Side-chain preferences of an antibody Fv against an arsenate reductase-like protein

The target was an arsenate reductase-like protein from Oceanithermus.

Target sequence: MPTVNFYCKKTCKSCQKAQRWLDERGVDYRFIDYTKQLPPREVIEAALRERGAGALRKRHRRFKELKDAGPEVWLREVEADPNLLGRPILVWPDGRWVMGFGPDWEDLFA

Starting Fv, with each chain numbered sequentially: VH: QVQLVQSGAEVKKPGASVKVSCKASGYTFTKYYIHWVRQAPGQGLEWMGYINPKNGKAKYNEKFKGKATMTSDTSASTAYMELSSLRSDDTAVYYCARAAKKNDYAFAYWGQGTTVTVSS VL: DIVMTQSPSTLSASVGDRVTITCKASQSVLAFFAWYQQKPGKAPKLLISDANGLQSGVPSRFSGSGSGTEFTLTISSLQPDDFATYFCQQDRKLPLTFGQGTKLEIK

Predicted structure:
């Protein structure tokens, strides 16, 4: 089973729930603190293209300022402040990615 | 409103089997696990396992592997737990329960309980 | 398995009292922690999830606190309806485990 990269922050509750979910199912993953090492740029670009402002944390202090700024500005701002990026993020070695923890995770590891 | 309604009380002899049902209503049955929790007379609560109605897969507390079999029937919105080779220490109230949120294990919704009495 | 130990086992109190029930986990459960109330012949009722999250319809006199290994349920002014048995639960790791219960009795 290929190791999946789990981009997360230890103090985030949704990240803690996602990690519990992975552990219960014996998923082989690598925890990466995404405030220190962002996901690959192509993953961030894909997430911003697919989800628009939905790839950003809505509770971030600058969300209202940035929500209409567009993908080029969003990418630059995420690279400057990783906490702006939505979390958790799974990235597989083959380039597949998923953003956010939710019920569709059941289908990812079937 | 979410509701879990269990089958009625059972009296069984040692060595028999029993199948308890839990009929769910008020939500999409396949979107939440159904958990089973037992309570022996005068005792605390003991988690037995869950069934995932979406895929039919169960997860058991190791203590109850081989004793309990958890299944579901999505067309009837009903979960089942079968207890085999009953012994007197299987006498308990058995509850089905559902979490408040997906992928959580704090139980906001409970069935009324099914008393299973095993006596010779 | 994570062992949940409640104290006290039995608590006698009067209407209007402030009561506190403590639960200790044998290892950290972060905030994956809940409190239940159970009356004789009834299913347990969820009072608090996520250590301090009061459930809808539960009176505000109930509160939860703690994280890691030590958690507290407080009833600020005891009412007649509050005499029951209380259980703590960790929900960090399977198997899910409950405390042995605290019976709250009228003095």
């Amino acid at each position: 089973m290929p190791t999946v990269n789990f981009y997360c922050k230890k103090t985030c509750k949704s990240c803690q729930k996602a990690q519990r979910w992975l552990d219960e199912r014996g998923v082989d993953y690598r925890f990466i603190d995404y405030t220190k090492q962002l996901p690959p740029r192509e993953v961030i670009e894909a997430a911003l293209r697919e989800r628009g402002a939905g790839a950003l944390r809505k509770r971030h202090r600058r969300f209202k300022e940035l929500k209409d700024a567009g993908p080029e500005v969003w990418l630059r701002e995420v690279e400057a402040d990783p906490n702006l990026l939505g979390r958790p993020i799974l990235v597989w070695p083959d380039g597949r990615w998923v953003m956010g923890f939710g019920p569709d995770w059941e289908d990812l590891f079937a | 409103q979410v509701q879990l309604v269990q089958s009625g009380a059972e009296v069984k002899k040692p060595g028999a089997s029993v199948k308890v049902s839990c009929k769910a209503s008020g939500y999409t049955f396949t979107k939440y696990y159904i958990h089973w929790v037992r309570q022996a007379p005068g005792q605390g609560l003991e988690w037995m396992g869950y069934i995932n109605p979406k895929n039919g897969k169960a997860k058991y507390n190791e203590k109850f592997k081989g004793k309990a079999t958890m299944t579901s029937d999505t067309s009837a919105s009903t979960a089942y737990m079968e207890l085999s080779s009953l012994r007197s220490d299987d006498t308990a109230v058995y509850y089905c329960a559902r979490a408040a949120k997906k992928n959580d294990y704090a139980f906001a919704y409970w069935g009324q309980g099914t008393t299973v009495t095993v006596s010779s | 398995d994570i062992v949940m130990t409640q104290s006290p086992s039995t608590l006698s109190a009067s209407v209007g009292d402030r009561v506190t029930i403590t639960c200790k986990a044998s290892q950290s459960v972060l905030a994956f922690f809940a409190w239940y109330q159970q009356k004789p012949g009834k299913a347990p009722k969820l009072l608090i999830s996520d250590a301090n999250g009061l459930q809808s319809g539960v009176p505000s006199r109930f509160s939860g606190s703690g994280s890691g290994t030590e958690f507290t349920l407080t009833i600020s002014s005891l009412q007649p309806d509050d005499f029951a048995t209380y259980f703590c639960q960790q929900d960090r790791k399977l198997p899910l485990t409950f405390g042995q219960g605290t019976k709250l009795e009228i003095k």

All structures and binding effects described here were predicted, and none was measured.

The first round introduced heavy N103->F in CDR-H3, where the asparagine had rested against target W21 and F101 and hydrogen-bonded through its backbone to target R20. The predicted grip of this variant on the target tightened greatly. The phenylalanine kept those contacts and extended over target G102, P103 and E106. Nearby, heavy K102 gained a salt bridge to target E106, while heavy K59 lost its hydrogen bond to the backbone of target E24. The ring probably filled a largely nonpolar patch that the small amide had covered poorly. This variant became the current lead.

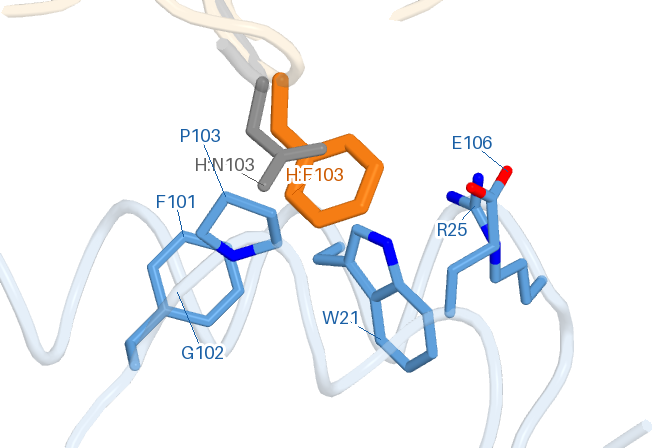
Heavy N103->F is shown with the old side chain in gray, the new one in orange, and target W21, R25, F101, G102, P103 and E106 in blue. The close-ups each come from a single predicted structure, whose polar contacts are dashed; the description keeps to bonds found in a majority of the models.

The second round made heavy Y33->R in CDR-H1, replacing a tyrosine that hydrogen-bonded to target E106. With this mutation, the modelled association with the target seemed to deteriorate. The arginine formed no salt bridge and only grazed target E24, while heavy F103 lost its packing against target G102, and light L94 against target E24. Even with acidic residues close by, a flexible positive side chain was apparently a poor substitute for the rigid, well-placed tyrosine. The current lead was kept.

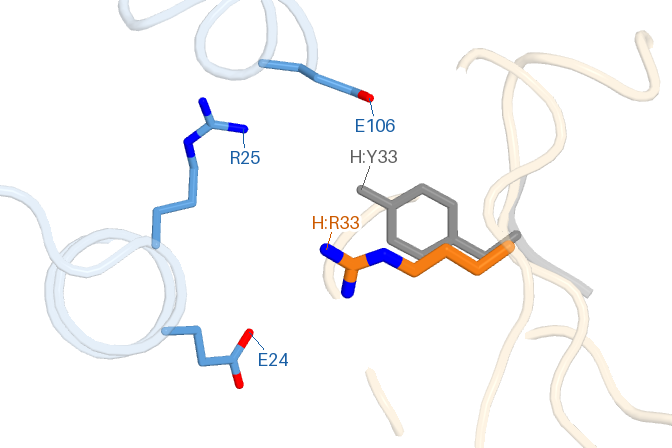
Heavy Y33->R is shown with target E24, R25 and E106.

The third round tried light N52->D/light D91->E. The asparagine, in CDR-L2, had only brushed target K13, whereas the aspartate, in CDR-L3, had held target R20 by a salt bridge and a backbone hydrogen bond. Binding rose, according to the model. Light D52 formed a salt bridge with target K13, and light E91 kept the backbone bond but not the salt bridge. The new charge pair was a plausible source of the gain, although neither mutation was tested alone. Both were carried forward into the current lead.

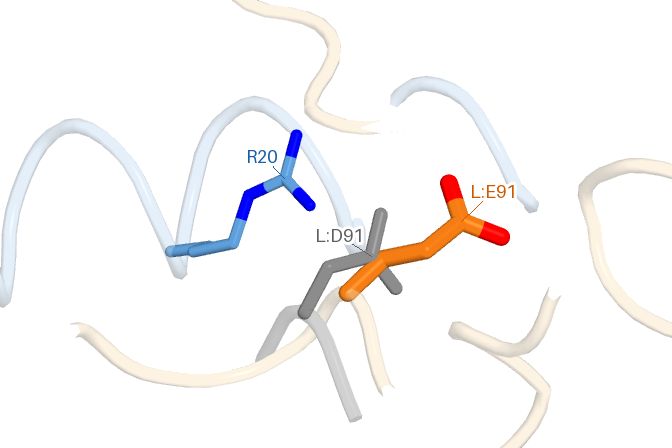
Light D91->E is shown with target R20.

The fourth round placed light G53->D in CDR-L2, at a glycine with no consistent contact with the target. The computed grip of the variant neither tightened nor loosened. The aspartate made a salt bridge with target K13, but that lysine was already paired with light D52, so another acid may have had little to add. The mutation was not retained.

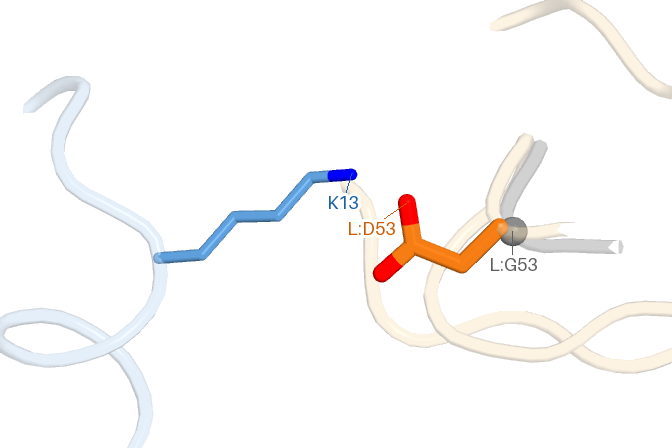
Light G53->D is shown with target K13.

In the fifth round, heavy K102->R replaced the CDR-H3 lysine that lay against target P103 and paired with target E106. With arginine there, the predicted association appeared to weaken. Both contacts survived, but heavy F103 lost its packing on target G102, and heavy K101 came close to the like-charged target K17. The bulkier guanidinium group may have shifted the loop, so that a conservative exchange disturbed its neighbours. The current lead kept its lysine.

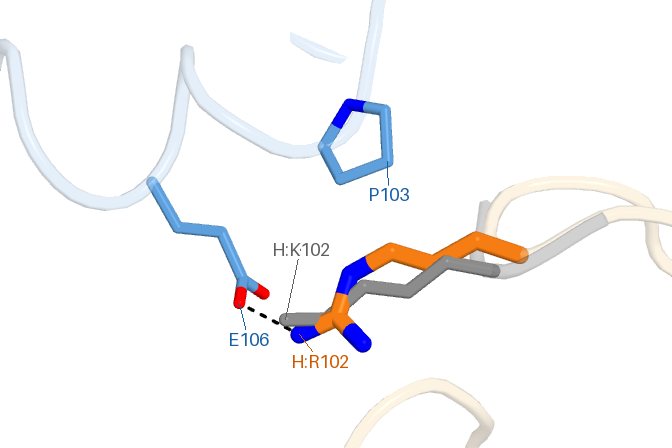
Heavy K102->R is shown with target P103 and E106.

The sixth round tried light L94->K in CDR-L3, where the leucine made only marginal contact with target E24. Binding held steady in the model. The lysine formed a salt bridge with that glutamate, while heavy Y33 lost its hydrogen bond to target E106. The two changes may have offset each other, and an exposed ion pair often yields little because both partners are already well solvated. The current lead was unchanged.

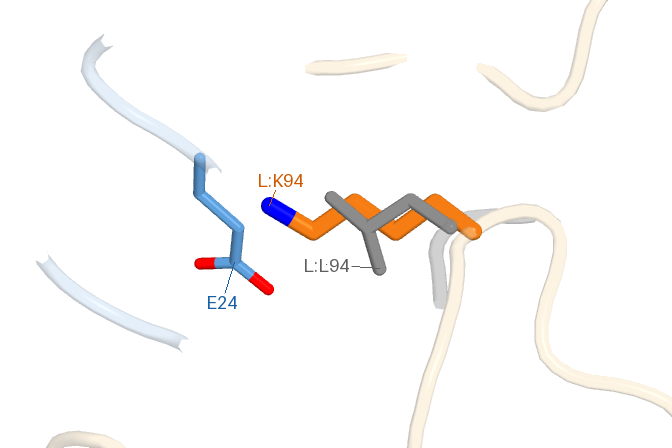
Light L94->K is shown with target E24.

The seventh round combined heavy Y105->Q/light R92->Q. The CDR-H3 tyrosine had packed against target R20 and E24 and hydrogen-bonded to the latter, while the CDR-L3 arginine had scarcely reached the same two residues. The predicted grip of the double variant loosened. Heavy Q105 still lay against target R20 but no longer engaged target E24, although the backbone of light L94 gained a hydrogen bond to it. Light Q92 remained peripheral. Loss of the tyrosine's ring and hydroxyl seemed the likelier cause, but the paired change could not establish this. Neither mutation was kept.

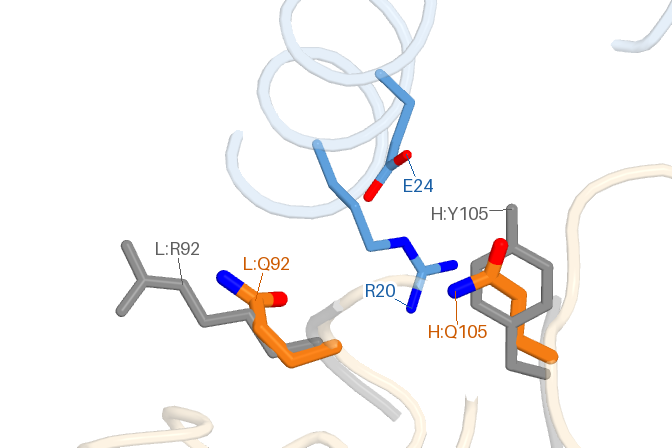
Heavy Y105->Q/light R92->Q is shown with target R20 and E24.

The eighth round made heavy F103->N/heavy Y105->F, altering both the ring that spanned target W21, F101, G102, P103 and E106 and the tyrosine that met target R20 and E24. With these mutations, the modelled association seemed to deteriorate sharply. Heavy N103 kept the backbone bond to target R20 and hydrogen-bonded to target W21, but packed only on that tryptophan. Heavy F105 let go of target E24, which heavy Y50 and K59 took up, and heavy Y33 lost its bond to target E106. Given the first round, the return to asparagine probably explained much of the decline, leaving the cost of the missing hydroxyl uncertain. The pair was set aside.

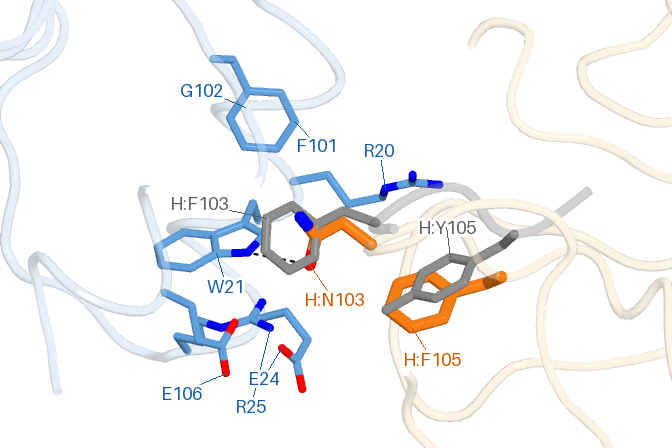
Heavy F103->N/heavy Y105->F is shown with target R20, W21, E24, R25, F101, G102 and E106.

The ninth round tried heavy K102->V/light E91->W. The lysine had contacted target P103 and E106, and the glutamate's backbone had bonded to target R20. Computed binding dropped. The valine still touched target P103 but could not form the salt bridge, and the tryptophan leaned on target R20 without the backbone bond. Heavy Y50 gained a hydrogen bond to target E24, but light D52 lost its pairing with target K13 and heavy K101 approached target K17. Poorer charge complementarity was a reasonable explanation, though it could not be assigned to either mutation. The current lead stood.

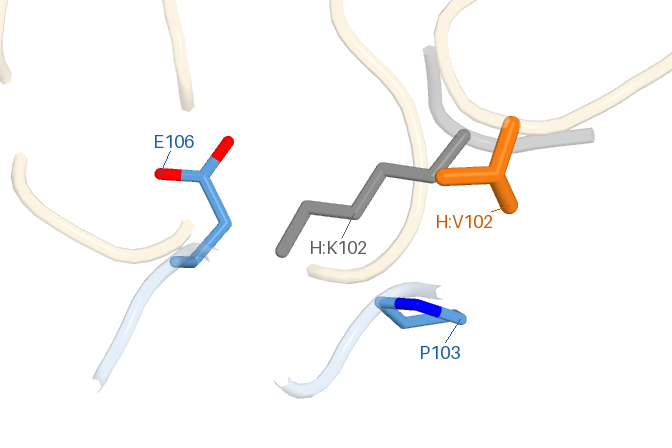
Heavy K102->V is shown with target P103 and E106.

The tenth round introduced light D50->T/light R92->L. The CDR-L2 aspartate had formed a salt bridge with target K17 and met target K13 through packing and a backbone hydrogen bond, while the arginine had only skimmed target R20 and E24. The variant's grip was predicted to loosen. The threonine retained just the packing on target K13, the leucine stayed at the margin, and light F32 lost its packing on target R20. Removing an acid from beside two target lysines was the more probable cause, although it was not isolated here. Both mutations were discarded.

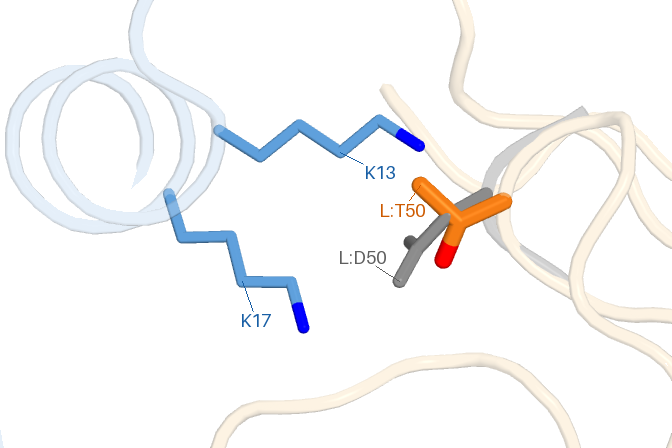
Light D50->T is shown with target K13 and K17.

In the eleventh round, light E91->T replaced the glutamate whose backbone bonded to target R20. With threonine, the association appeared to worsen in the model. The backbone bond persisted and no other contact changed, so the contacts did not explain the result. A longer-range attraction between the acid and the target arginine may have been lost. The glutamate was retained.

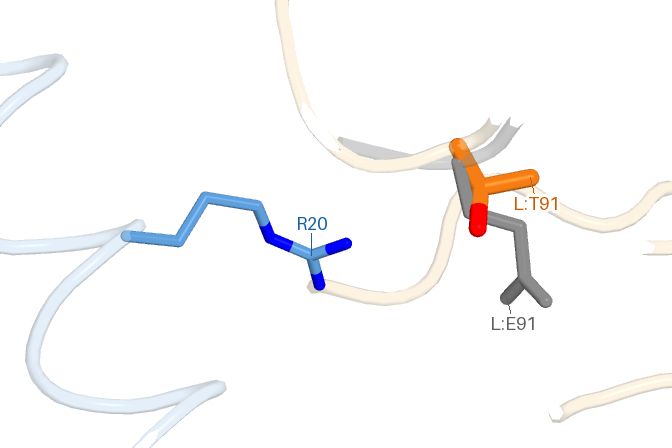
Light E91->T is shown with target R20.

The twelfth round tried heavy F103->L, at the ring covering target W21, F101, G102, P103 and E106. Predicted binding dropped steeply. The leucine preserved the backbone bond to target R20 but no longer reached target G102 or P103. Heavy K102 also lost its salt bridge to target E106, while heavy D104 gained one to target R20. Hydrophobicity alone was apparently insufficient, perhaps because a branched side chain could not cover the patch as a broad, flat ring did. The current lead was kept.

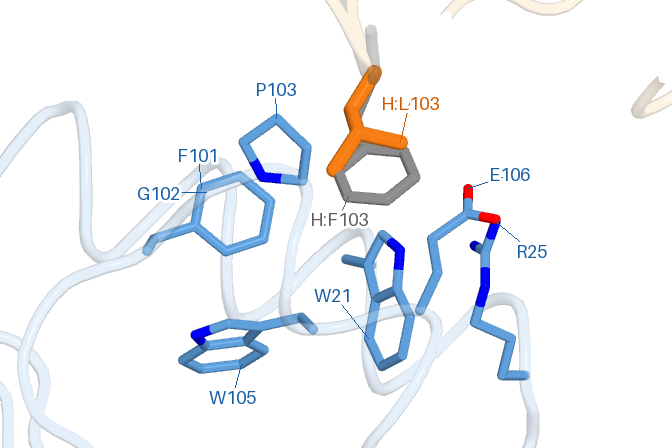
Heavy F103->L is shown with target W21, R25, F101, G102, P103, W105 and E106.

The thirteenth round made light D50->K, reversing the charge of the residue that engaged target K13 and K17. The modelled grip of this variant loosened drastically. No reliable arrangement of the complex was obtained, so its contacts could not be described. Repulsion between the new lysine and the two target lysines was the natural inference, consistent with the milder decline of the variant carrying a neutral threonine there. The mutation was rejected.

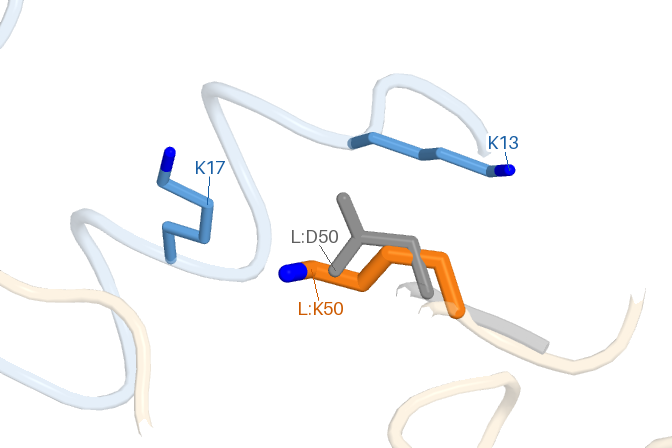
Light D50->K is shown with target K13 and K17.

In the fourteenth round, heavy K54->R changed a CDR-H2 lysine that formed a salt bridge with target D107. With this mutation, the predicted association seemed to hold. The arginine paired with both target E106 and D107, which suggested that either positive side chain suited this acidic site and that sharing the charge more widely added little. The current lead remained as it was.

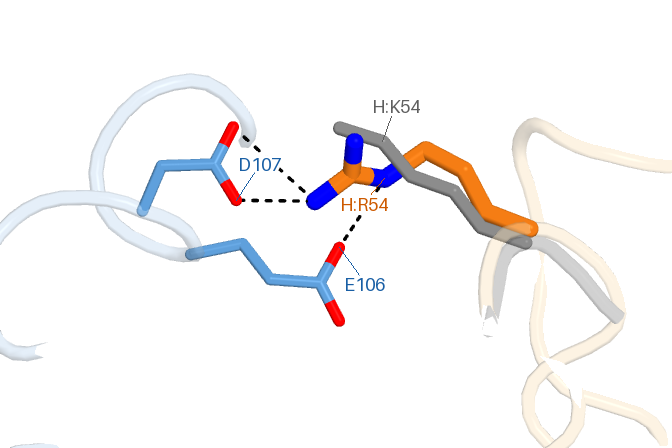
Heavy K54->R is shown with target E106 and D107.

The fifteenth round tried light R92->W, at the arginine on the fringe of target R20 and E24. Binding stayed level, according to the model. The tryptophan packed against target Q16 and R20 and made a backbone hydrogen bond to the latter. However, light F32 exchanged its packing on target R20 for target K13, and light D50 and D52 lost their salt bridges to target K17 and K13, respectively. The added packing was probably offset by the lost charge pairs, and the mutation was not carried forward.

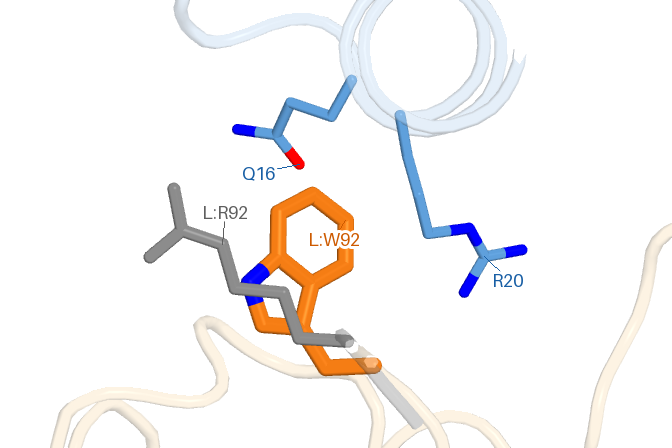
Light R92->W is shown with target Q16 and R20.

The sixteenth round introduced heavy F103->H, again replacing the phenylalanine that lay across the target patch around W21 and F101. The computed grip of the variant loosened greatly. The histidine kept the backbone bond to target R20, packed on target W21, F101 and P103, and hydrogen-bonded to the tryptophan, but it missed target G102 and E106. As with asparagine, a polar bond apparently could not make up for reduced nonpolar coverage. Phenylalanine stayed in the current lead.

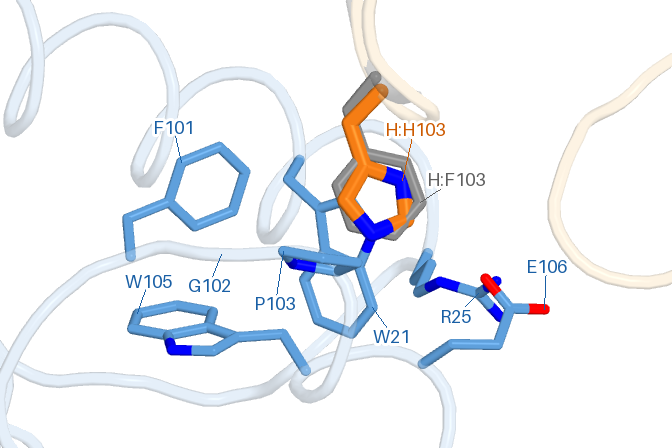
Heavy F103->H is shown with target W21, R25, F101, G102, P103, W105 and E106.

The seventeenth round made light F32->L in CDR-L1, where the ring had rested on target Q16, K17 and R20. With leucine, the modelled association seemed to improve. The new side chain contacted only target Q16 and K17, but the adjacent light A31 now packed on target K13 and bonded through its backbone to target Q16. Farther away, heavy K54 gained a salt bridge to target E106 as heavy Y33 lost its bond to that residue. The smaller side chain may have let the loop settle closer to the target helix. This variant became the current lead.

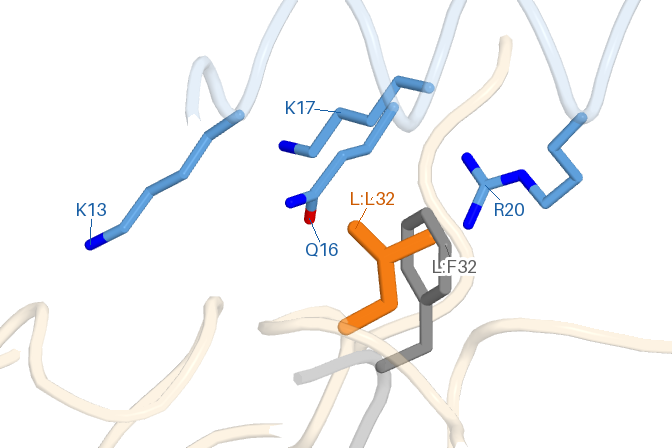
Light F32->L is shown with target K13, Q16, K17 and R20.

The eighteenth round tried light R92->N, at an arginine that now made only glancing contact with target R20. Predicted binding held steady. The asparagine was equally peripheral, although light L32 gained packing on target R20. Together with the tryptophan variant, this suggested a tolerant position. The mutation was not adopted.

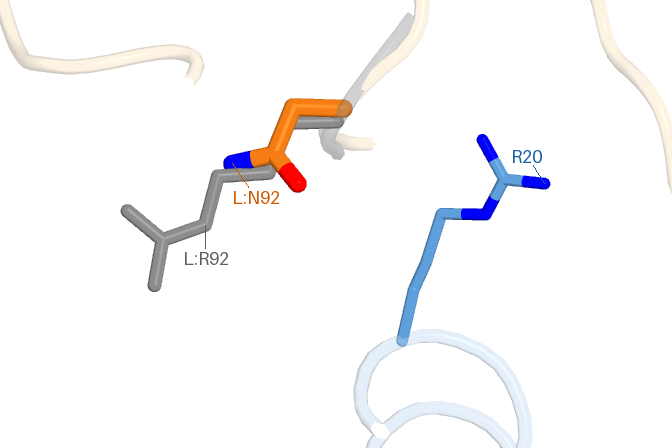
Light R92->N is shown with target R20.

The best design overall was the lead from the seventeenth round, carrying heavy N103->F/light F32->L/light N52->D/light D91->E. It was predicted to bind far better than the starting Fv, and its interface was modelled with confidence.

Final Fv: VH: QVQLVQSGAEVKKPGASVKVSCKASGYTFTKYYIHWVRQAPGQGLEWMGYINPKNGKAKYNEKFKGKATMTSDTSASTAYMELSSLRSDDTAVYYCARAAKKFDYAFAYWGQGTTVTVSS VL: DIVMTQSPSTLSASVGDRVTITCKASQSVLALFAWYQQKPGKAPKLLISDADGLQSGVPSRFSGSGSGTEFTLTISSLQPDDFATYFCQQERKLPLTFGQGTKLEIK

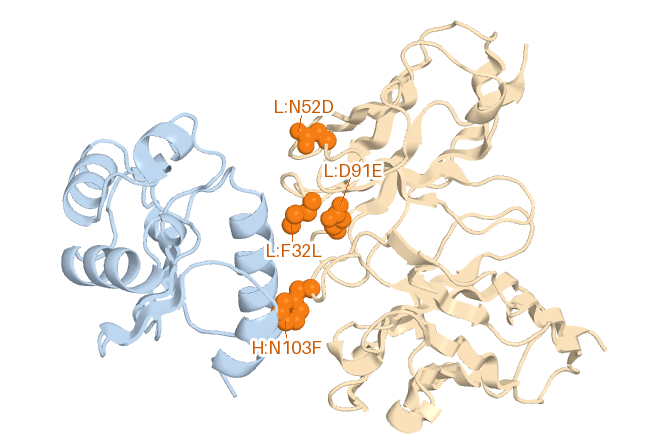
The whole final complex is shown with the target in pale blue, the binder in pale orange, and the side chains that differ from the start as orange spheres.

Taken together, the predictions favored above all a nonpolar aromatic ring at heavy position 103, spread over target W21, F101, G102, P103 and E106. They also favored acidic light-chain residues facing the basic target helix, with light D50 and D52 against target K13 and K17 and light E91 near target R20. At light position 32, leucine was preferred to the bulkier phenylalanine. On the heavy chain, the models supported tyrosine at position 33, lysine at 102 beside target P103 and E106, either lysine or arginine at 54 beside target D107, and, less certainly, tyrosine at 105 against target R20 and E24.

The predictions argued most strongly against asparagine, leucine or histidine at heavy position 103 and against a positive charge at light position 50. They also disfavored arginine at heavy positions 33 and 102 and removal of the acid at light position 91. Extra salt bridges from light positions 53 and 94, or extra bulk at light position 92, brought no expected gain in binding, probably because these contacts duplicated or displaced ones the interface already had.